The binder covers a compact patch on the target, a YHS domain-containing protein from bacteria. Two target helices supply an aromatic ring, aliphatic surface, polar groups and positive charge, while neighboring loops add two tyrosines and a short run of small residues. A binder therefore has to combine close nonpolar packing with well-placed acids.

Everything here, structures and outcomes alike, was computed; no assay measured binding.

Target sequence: MELRFYTENGVAIRGTDPVAYFQQSQPVPGKSEYTYEWMNATWQFASAENRDSFAKNPEKYAPQYGGFCAWAVSRGYTASTQPDAWKIVDGKLYLNYNRQVQKSWEKDIPGNITKANRNWPGVLNKG

Starting binder sequence: SREEARRMFKEYKKQGLTLGQALVKFDYFVEQLAEKHPELKEPIAENREVLEEAKEELRELLNQ

This is the structural model for those sequences.
């Protein structure tokens, strides 16, 4: 079964550079001139270097749960995410609906990850 | 209560929220309520099935 990613008009995670979360610890808008097609989505990057890093190992940088809200997935459904609602835990990128939901998610990170792992990718079939 | 949830969901529909947006806003509201009013934590936990039924009604409402 092929995984799906959160996209808007085919562009993953609102066009935010997934590598920059790991390299710069902040959301950085990607540019339309630096793209990579992966898993039926267009990924945008702030630089050619970040695009090339992603292309070499996409799973290293791609957000967990397809870039859908980690808190929502833990609760059995999908929701959109905002670039500023993010956290890296054990080398994995998690996104959330907004910063308020991010704070709720952070109250029990291990529990929310356990629940979301149980629900993912099955929540995509509810759809 | 279930009727309060229905009022919230109708307001979400008026705002044009997607199903996912409405669900996450509802669940966040319930969590904040339990935190601000600790006496409600146990009643909220005891009514989990009712809350899940209300979310299913939201799915039906947004499909209208």
């Amino acid at each position: 079964m092929e995984l799906r990613f959160y996209t808007e008009n085919g562009v993953a995670i609102r066009g935010t550079d997934p590598v920059a979360y790991f390299q710069q610890s902040q959301p950085v808008p990607g540019k339309s001139e630096y793209t990579y097609e992966w898993m039926n989505a267009t990924w945008q990057f702030a630089s050619a270097e970040n695009r090339d890093s992603f292309a070499k190992n996409p799973e290293k940088y791609a957000p967990q749960y397809g870039g859908f809200c980690a808190w929502a997935v833990s609760r059995g459904y999908t929701a959109s995410t905002q670039p500023d609602a993010w956290k890296i835990v054990d080398g994995k990128l998690y996104l959330n609906y907004n910063r308020q939901v991010q704070k709720s998610w952070e109250k029990d990170i291990p529990g929310n990850i356990t629940k979301a792992n149980r629900n993912w990718p099955g929540v995509l079939n509810k759809g | 209560s279930r009727e309060e949830a229905r009022r919230m969901f109708k307001e979400y529909k008026k705002q044009g929220l997607t199903l996912g947006q409405a669900l996450v806003k509802f669940d966040y509201f319930v969590e904040q309520l339990a935190e601000k009013h600790p006496e409600l934590k146990e009643p909220i936990a005891e009514n989990r099935e009712v809350l899940e039924e209300a979310k299913e009604e939201l799915r039906e409402l947004l499909n209208q």

The binder is a 64-residue minibinder of three helices, and its helix 2 made most of the modelled contacts. Binder Val24 sat at the center, packing on target Trp71, Tyr77, Ala79, Tyr97 and Val101. Beside it, Leu23 packed on Tyr77, and the backbones of both residues hydrogen-bonded to Tyr77. Asp27 paired with Arg75, Tyr28 packed on Trp71 and Gln100, and Gln21 packed on Tyr97. Further along, Glu31 hydrogen-bonded to Ser104 and Glu35 formed a salt bridge with Lys107. On helix 3, Lys55 lay near Arg75, a like charge. This design was the first current lead.

## Glu46Asp

This change shortened an acidic side chain on binder helix 3. The mutant was predicted to be neutral, and the current lead stayed in place. Neither Glu46 nor Asp46 held a steady contact with the target. Since the negative charge was kept away from the interface, little effect would be expected.

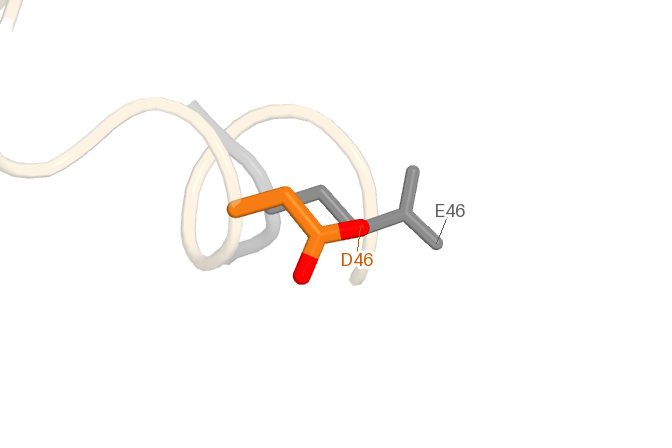
Close-up of Glu46Asp, with the old side chain in gray and the new one in orange; no target residue, which would be blue, is close enough to be drawn. The close-ups each come from a single predicted structure, whose polar contacts are dashed; the text counts only contacts that most of the models share.

## Val24Ala, Lys25Glu and Leu40Tyr

Two changes fell on helix 2 and one, Leu40Tyr, on helix 3. Together they left predicted binding unchanged, so the lead was kept. Ala24 retained its backbone hydrogen bond to Tyr77 but packed only on Tyr97, losing most of valine's contacts. Glu25 gained packing and a hydrogen bond on Tyr97, where Lys25 had made only slight contact. Residue 40 had no steady contact either way. The gain at 25 may have offset the loss at 24, though the mutant cannot separate them.

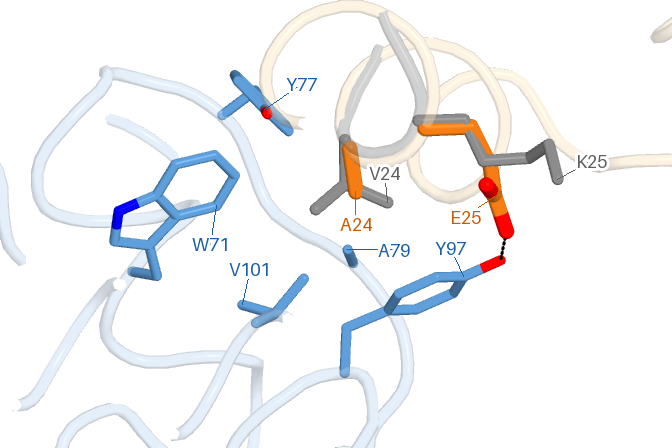
Close-up of Val24Ala and Lys25Glu with target residues Trp71, Tyr77, Ala79, Tyr97 and Val101.

## Lys25Glu, Glu42Lys and Leu62Ile

Lys25Glu returned on helix 2, now with two helix 3 changes. This mutant was also predicted to be neutral, and the current lead did not change. Glu25 again packed on and hydrogen-bonded to Tyr97, while residues 42 and 62 stayed clear of the target before and after. The added polar contact evidently did not secure a predicted gain in this combination.

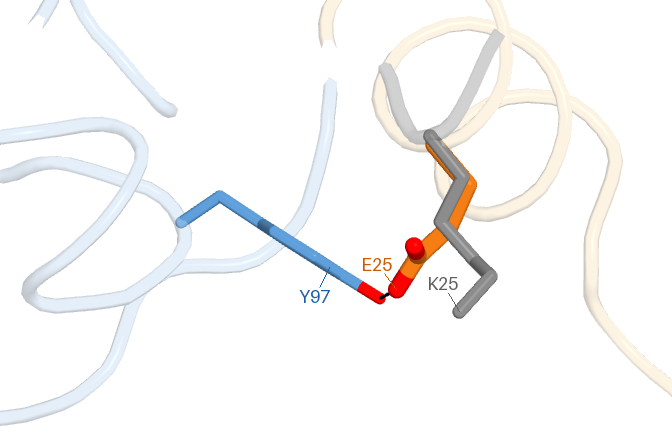
Close-up of Lys25Glu with target residue Tyr97.

## Tyr28Leu and Glu35Ala

Both changes were on helix 2, at positions facing the target. Predicted binding was unchanged, and the lead stayed as it was. Leu28 still packed on Gln100 but lost Trp71, and Ala35 could not form the salt bridge with Lys107. Val24 also lost its packing on Trp71 and Val101. The contacts do not explain why these losses cost so little together.

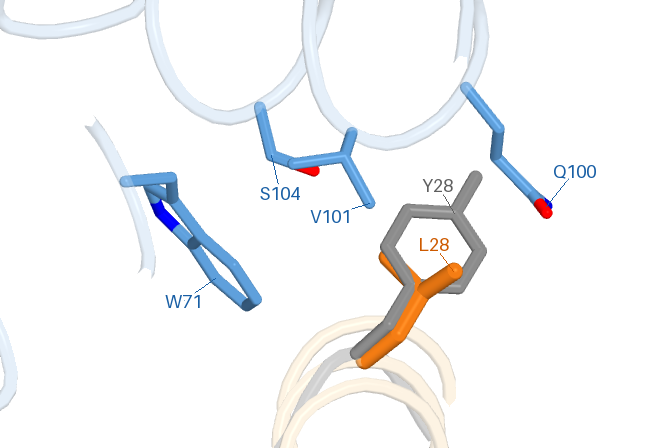
Close-up of Tyr28Leu with target residues Trp71, Gln100, Val101 and Ser104.

## Gln21Glu, Asp27Ser and Glu31Thr

Three contact positions on helix 2 changed at once. The mutant was predicted to bind worse, so it was not carried forward. In the lead, Gln21 packed on Tyr97, Asp27 paired with Arg75 and also contacted Trp71 and Tyr77, and Glu31 hydrogen-bonded to Ser104. The mutant's placement was too uncertain to read new contacts. Removing the negative charge opposite Arg75 may have contributed, but no single change can be blamed.

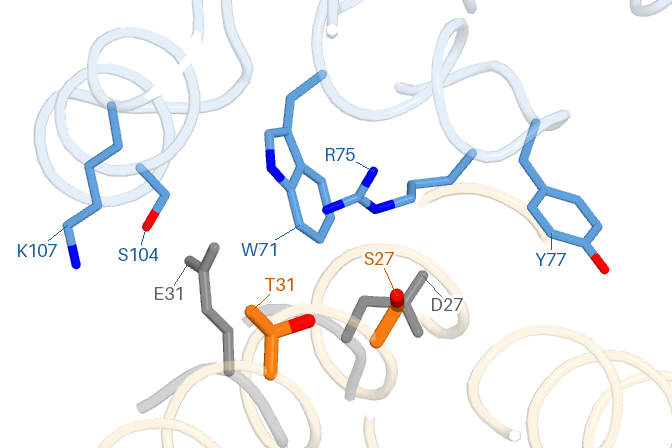
Close-up of Asp27Ser and Glu31Thr with target residues Trp71, Arg75, Tyr77, Ser104 and Lys107.

## Glu4Ile

This single change replaced an acid with a branched nonpolar residue on helix 1, away from the target. It was predicted to be strongly beneficial, and the mutant became the current lead. Neither Glu4 nor Ile4 held a steady target contact. Elsewhere, Glu31 gained a salt bridge with Lys107, alongside its hydrogen bond to Ser104. That extra charge pairing may have helped, but the contacts do not show how residue 4 produced so large an effect.

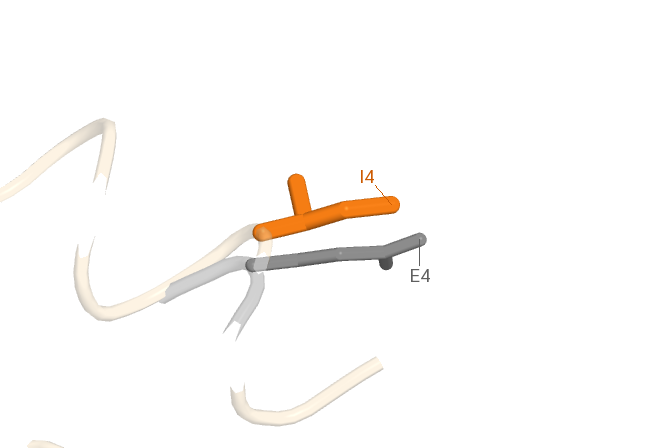
Close-up of Glu4Ile, with no target residue close enough to be drawn.

## Gly20Glu, Tyr28Trp and Lys55Arg

Two changes were on helix 2 and the third on helix 3. Predicted binding was greatly reduced, and the lead with Ile4 was retained. Before the changes, Gly20 lightly touched Tyr77, Thr78 and Ala79, Tyr28 packed on Trp71 and Gln100, and Lys55 grazed Tyr77. No reliable placement was obtained for the mutant. The larger side chains at 20 and 28 may have been hard to accommodate, although the three effects cannot be separated.

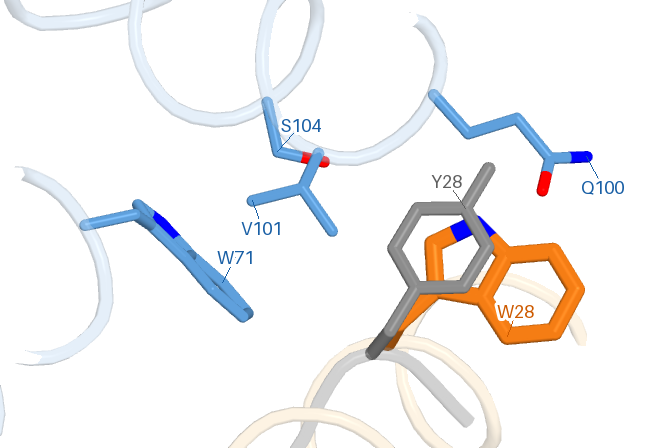
Close-up of Tyr28Trp, with the variant laid onto the earlier design's pose and target residues Trp71, Gln100, Val101 and Ser104 drawn.

## Val24Phe

This change put a large aromatic ring at the center of helix 2's contact face. On its own, it was predicted to be strongly deleterious, and the current lead remained. Val24 had packed on Trp71, Tyr77, Ala79, Tyr97 and Val101; Phe24 came with no dependable pose from which to read replacements. The simplest inference is that phenylalanine was too bulky for a site already filled by valine.

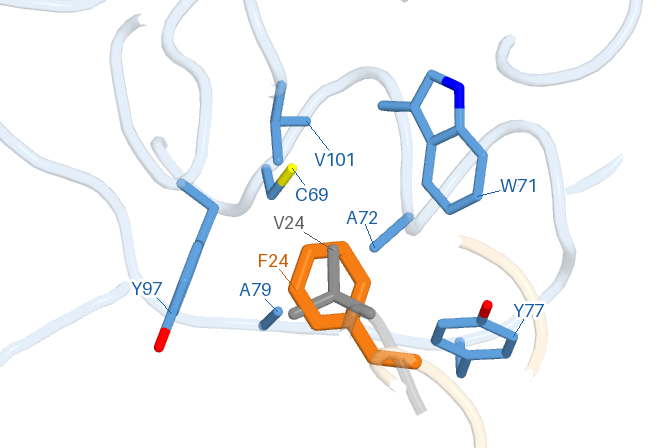
Close-up of Val24Phe with target residues Cys69, Trp71, Ala72, Tyr77, Ala79, Tyr97 and Val101.

## Lys55Ala

On helix 3, this change removed a long, positively charged side chain. The mutant was predicted to bind worse, so Lys55 stayed in the lead. Lys55 had only brushed Tyr77, and Ala55 made no steady contact. Meanwhile, Gln21 gained a hydrogen bond to Ser80, Lys25 packed on Tyr97, and Tyr28 packed on Val101. Those gains run against the outcome, which the contacts leave unexplained.

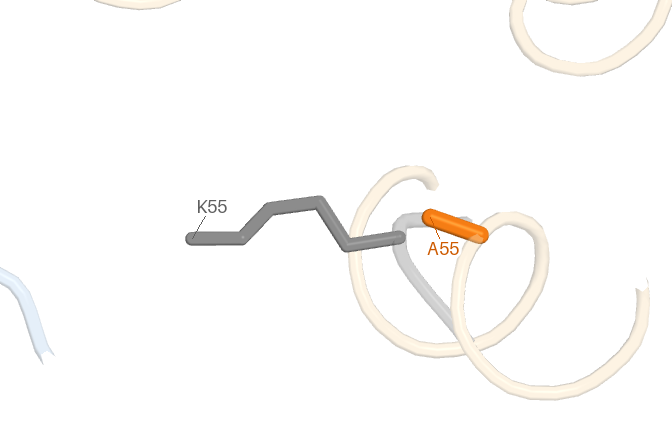
Close-up of Lys55Ala, with the old binder laid onto the new pose and no target residue close enough to be drawn.

## Phe9Ala, Glu31Asp and Glu49Asp

One change fell on each binder helix, with only residue 31 at the interface. Together they were predicted to be beneficial, and this mutant became the current lead. Asp31 kept the hydrogen bond to Ser104 and the salt bridge with Lys107, and added packing on Trp71. Tyr28 also packed on Val101. Retaining the acid at 31 suited Lys107's positive charge, but the improvement belongs to the combination.

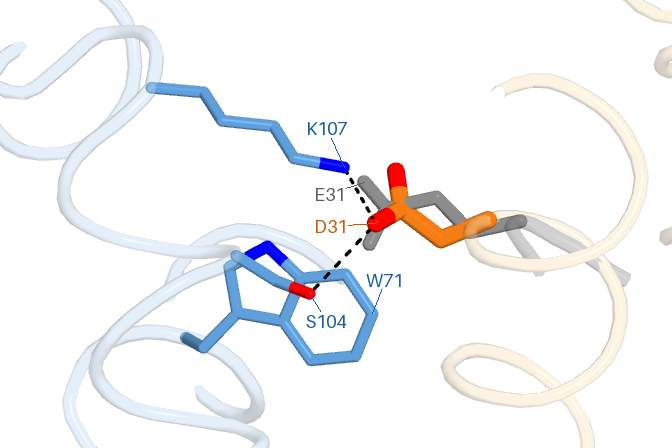
Close-up of Glu31Asp with target residues Trp71, Ser104 and Lys107.

## Leu19Val, Glu46Asp and Glu60Arg

Leu19Val was on helix 2; the other two changes were on helix 3. Predicted binding was improved, and all three were carried forward. None of these positions held a steady target contact before or after, so the interface offers no direct explanation. Glu46Asp had been neutral alone in the starting design, but that does not show which change mattered here.

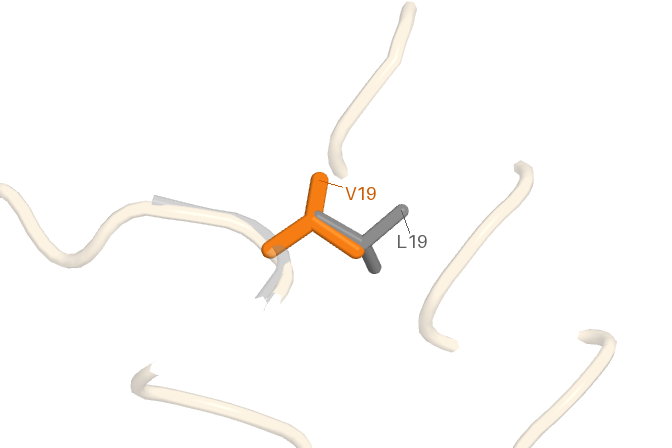
Close-up of Leu19Val, with no target residue close enough to be drawn.

## Tyr28Val

A single change on helix 2 replaced an aromatic residue with a small aliphatic one. The mutant was predicted to be deleterious, leaving Tyr28 in the current lead. Tyr28 had packed on Gln100 and Val101, whereas Val28 packed on Trp71. Val24 lost its packing on Trp71, Ala79 and Val101. Valine's smaller surface probably filled this region less well.

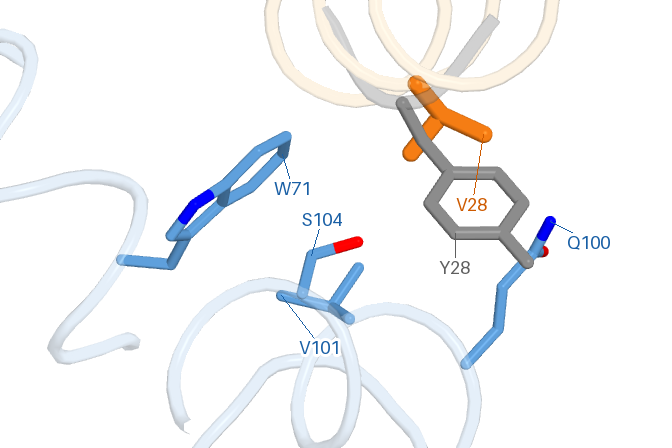
Close-up of Tyr28Val with target residues Trp71, Gln100, Val101 and Ser104.

## Lys25Glu and Arg48Gln

Lys25Glu was combined with a change on helix 3. This mutant was predicted to bind better and became the current lead. Glu25 packed on and hydrogen-bonded to Tyr97, where Lys25 had no steady contact in the preceding lead. Gln21 gained a hydrogen bond to Ser80, while residue 48 remained clear of the target. These polar contacts may have helped, but Arg48Gln cannot be excluded as a contributor.

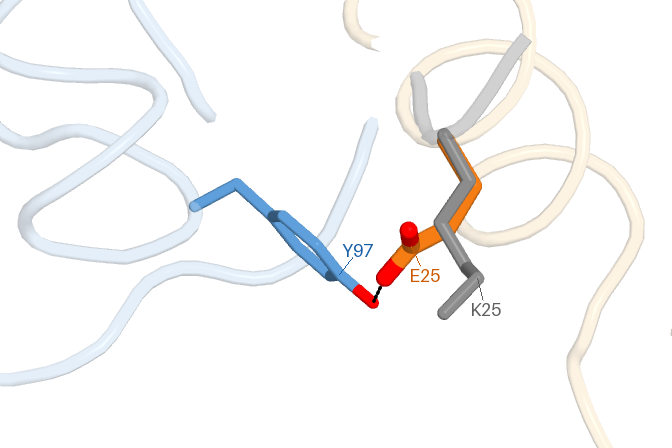
Close-up of Lys25Glu with target residue Tyr97.

## Gln21Asn

This change shortened a polar side chain on helix 2. It was predicted to be neutral, and the lead kept Gln21. Both residues packed on Tyr97 and hydrogen-bonded to Ser80; Asn21's side chain also reached the Ser80 backbone. Their shared amide chemistry plausibly explains the similar result.

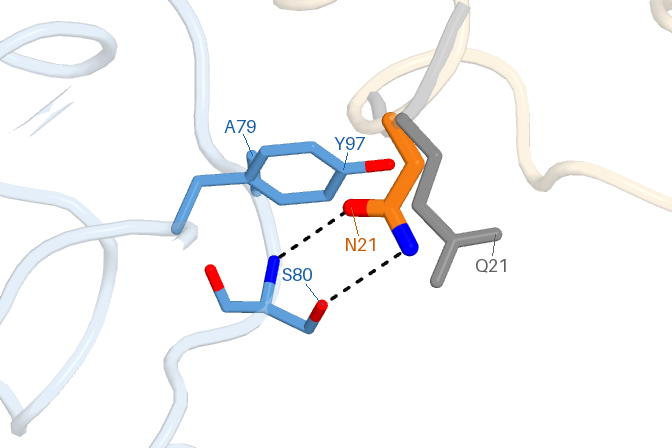
Close-up of Gln21Asn with target residues Ala79, Ser80 and Tyr97.

## Gly20Asn, Tyr28Leu and Asp31Leu

All three changes lay on helix 2. Together they were predicted to be strongly deleterious, so none entered the lead. Asn20 packed on Thr78, and its side chain hydrogen-bonded to the backbones of Thr78 and Gly127. Leu28 packed on Trp71, Gln100 and Val101. Leu31, however, packed on Ser104 without Asp31's hydrogen bond or salt bridge with Lys107. Val24 also lost Ala79 and Val101, and Gln21 lost its hydrogen bond to Ser80. Loss of the acid opposite Lys107 is a plausible contributor, not an isolated cause.

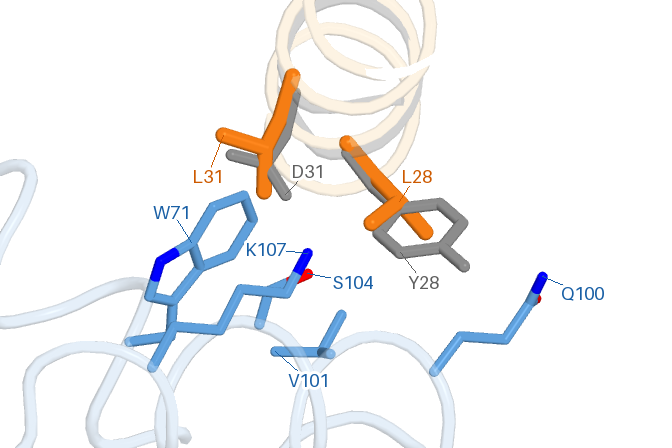
Close-up of Tyr28Leu and Asp31Leu with target residues Trp71, Gln100, Val101, Ser104 and Lys107.

## Val24Ile and Tyr28Lys

Two neighboring contact positions on helix 2 changed together. Predicted binding was greatly reduced, and the current lead held. Ile24 kept most of valine's contacts but lost Val101. Lys28 packed on Trp71 and hydrogen-bonded to Gln100. Asp31 gained a salt bridge with Arg75 and Gln21 a hydrogen bond to Tyr97, but Gln21 lost Ser80 and Glu25 lost Tyr97. Replacing an aromatic ring with a charged chain may have weakened the nonpolar packing, though Val24Ile could also have contributed.

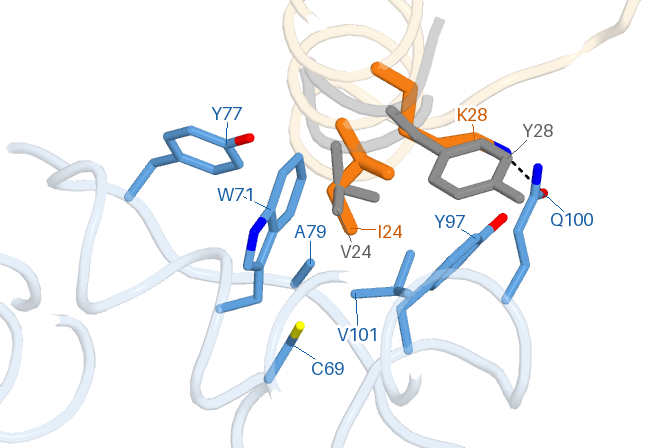
Close-up of Val24Ile and Tyr28Lys with target residues Cys69, Trp71, Tyr77, Ala79, Tyr97, Gln100 and Val101.

## Leu23Tyr, Glu25Asp and Glu35Arg

Three more helix 2 positions changed in this mutant. It was predicted to bind worse, and the lead was unchanged. Tyr23 preserved both the packing and the backbone hydrogen bond to Tyr77, but Asp25 lost Tyr97. Arg35 packed on Lys107 in place of Glu35's salt bridge; Asp31 lost its salt bridge there too, and Gln21 its hydrogen bond to Ser80. Like-charge repulsion between Arg35 and Lys107 may have contributed.

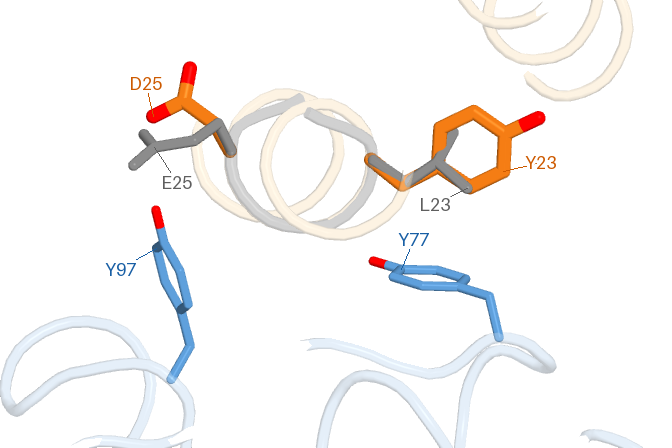
Close-up of Leu23Tyr and Glu25Asp with target residues Tyr77 and Tyr97.

## Leu23Tyr and Val24Gly

These adjacent changes altered the middle of helix 2. The mutant was predicted to be strongly deleterious and was not adopted. Leu23 and Val24 had both packed on Tyr77 and hydrogen-bonded to it through their backbones, with Val24 also reaching Trp71, Ala79, Tyr97 and Val101. The mutant's pose was too unsure to show what replaced these contacts. Glycine's lack of a side chain probably removed useful packing, but Leu23Tyr was not isolated.

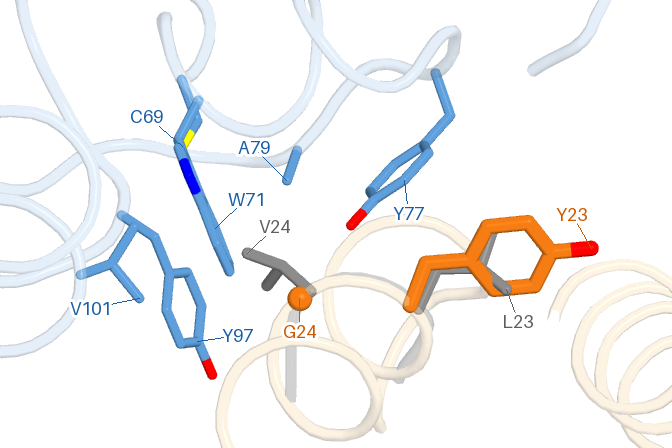
Close-up of Leu23Tyr and Val24Gly, with the variant laid onto the earlier design's pose and target residues Cys69, Trp71, Tyr77, Ala79, Tyr97 and Val101 drawn.

## The final design and what this target wants

The overall best was the lead established by Lys25Glu and Arg48Gln. It also carried Glu4Ile, Phe9Ala, Leu19Val, Glu31Asp, Glu46Asp, Glu49Asp and Glu60Arg, and was predicted to bind far better than the starting design.

Final binder sequence: SREIARRMAKEYKKQGLTVGQALVEFDYFVDQLAEKHPELKEPIADNQDVLEEAKEELRRLLNQ

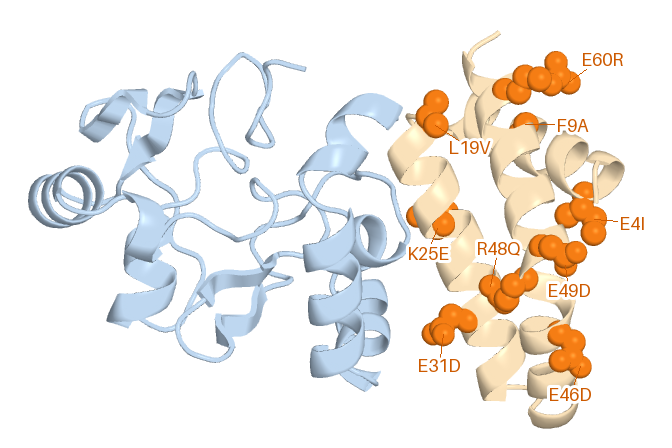
The whole final complex, with the target in pale blue, the binder in pale orange and the side chains that differ from the start as orange spheres.

The predictions favor a compact nonpolar residue at binder position 24, against Trp71, Tyr77, Ala79, Tyr97 and Val101. Valine served best; phenylalanine alone was strongly unfavorable, while alanine was tolerated in one combination. At 28, tyrosine is the safest choice beside Gln100 and Val101: valine alone was worse, though leucine was tolerated once.

Acids suit the positively charged edges. Asp27 faces Arg75, and Asp31 and Glu35 face Lys107. Leucine at 31 and arginine at 35 appeared only in losing combinations, so their individual costs remain uncertain, and one neutral mutant lacked the acid at 35. Near Tyr97 and Ser80, an amide at 21 and glutamate at 25 fit well, although glutamate's benefit depended on context or accompanying changes. Leu23 supports the contact with Tyr77; tyrosine there was never tested alone.

Caution is sensible at Gly20, where both substitutions came in strongly unfavorable combinations, and at Lys55, whose removal was unfavorable despite nearby Arg75. Positions away from the target deserve attention too: Glu4Ile alone brought a large predicted gain without touching it.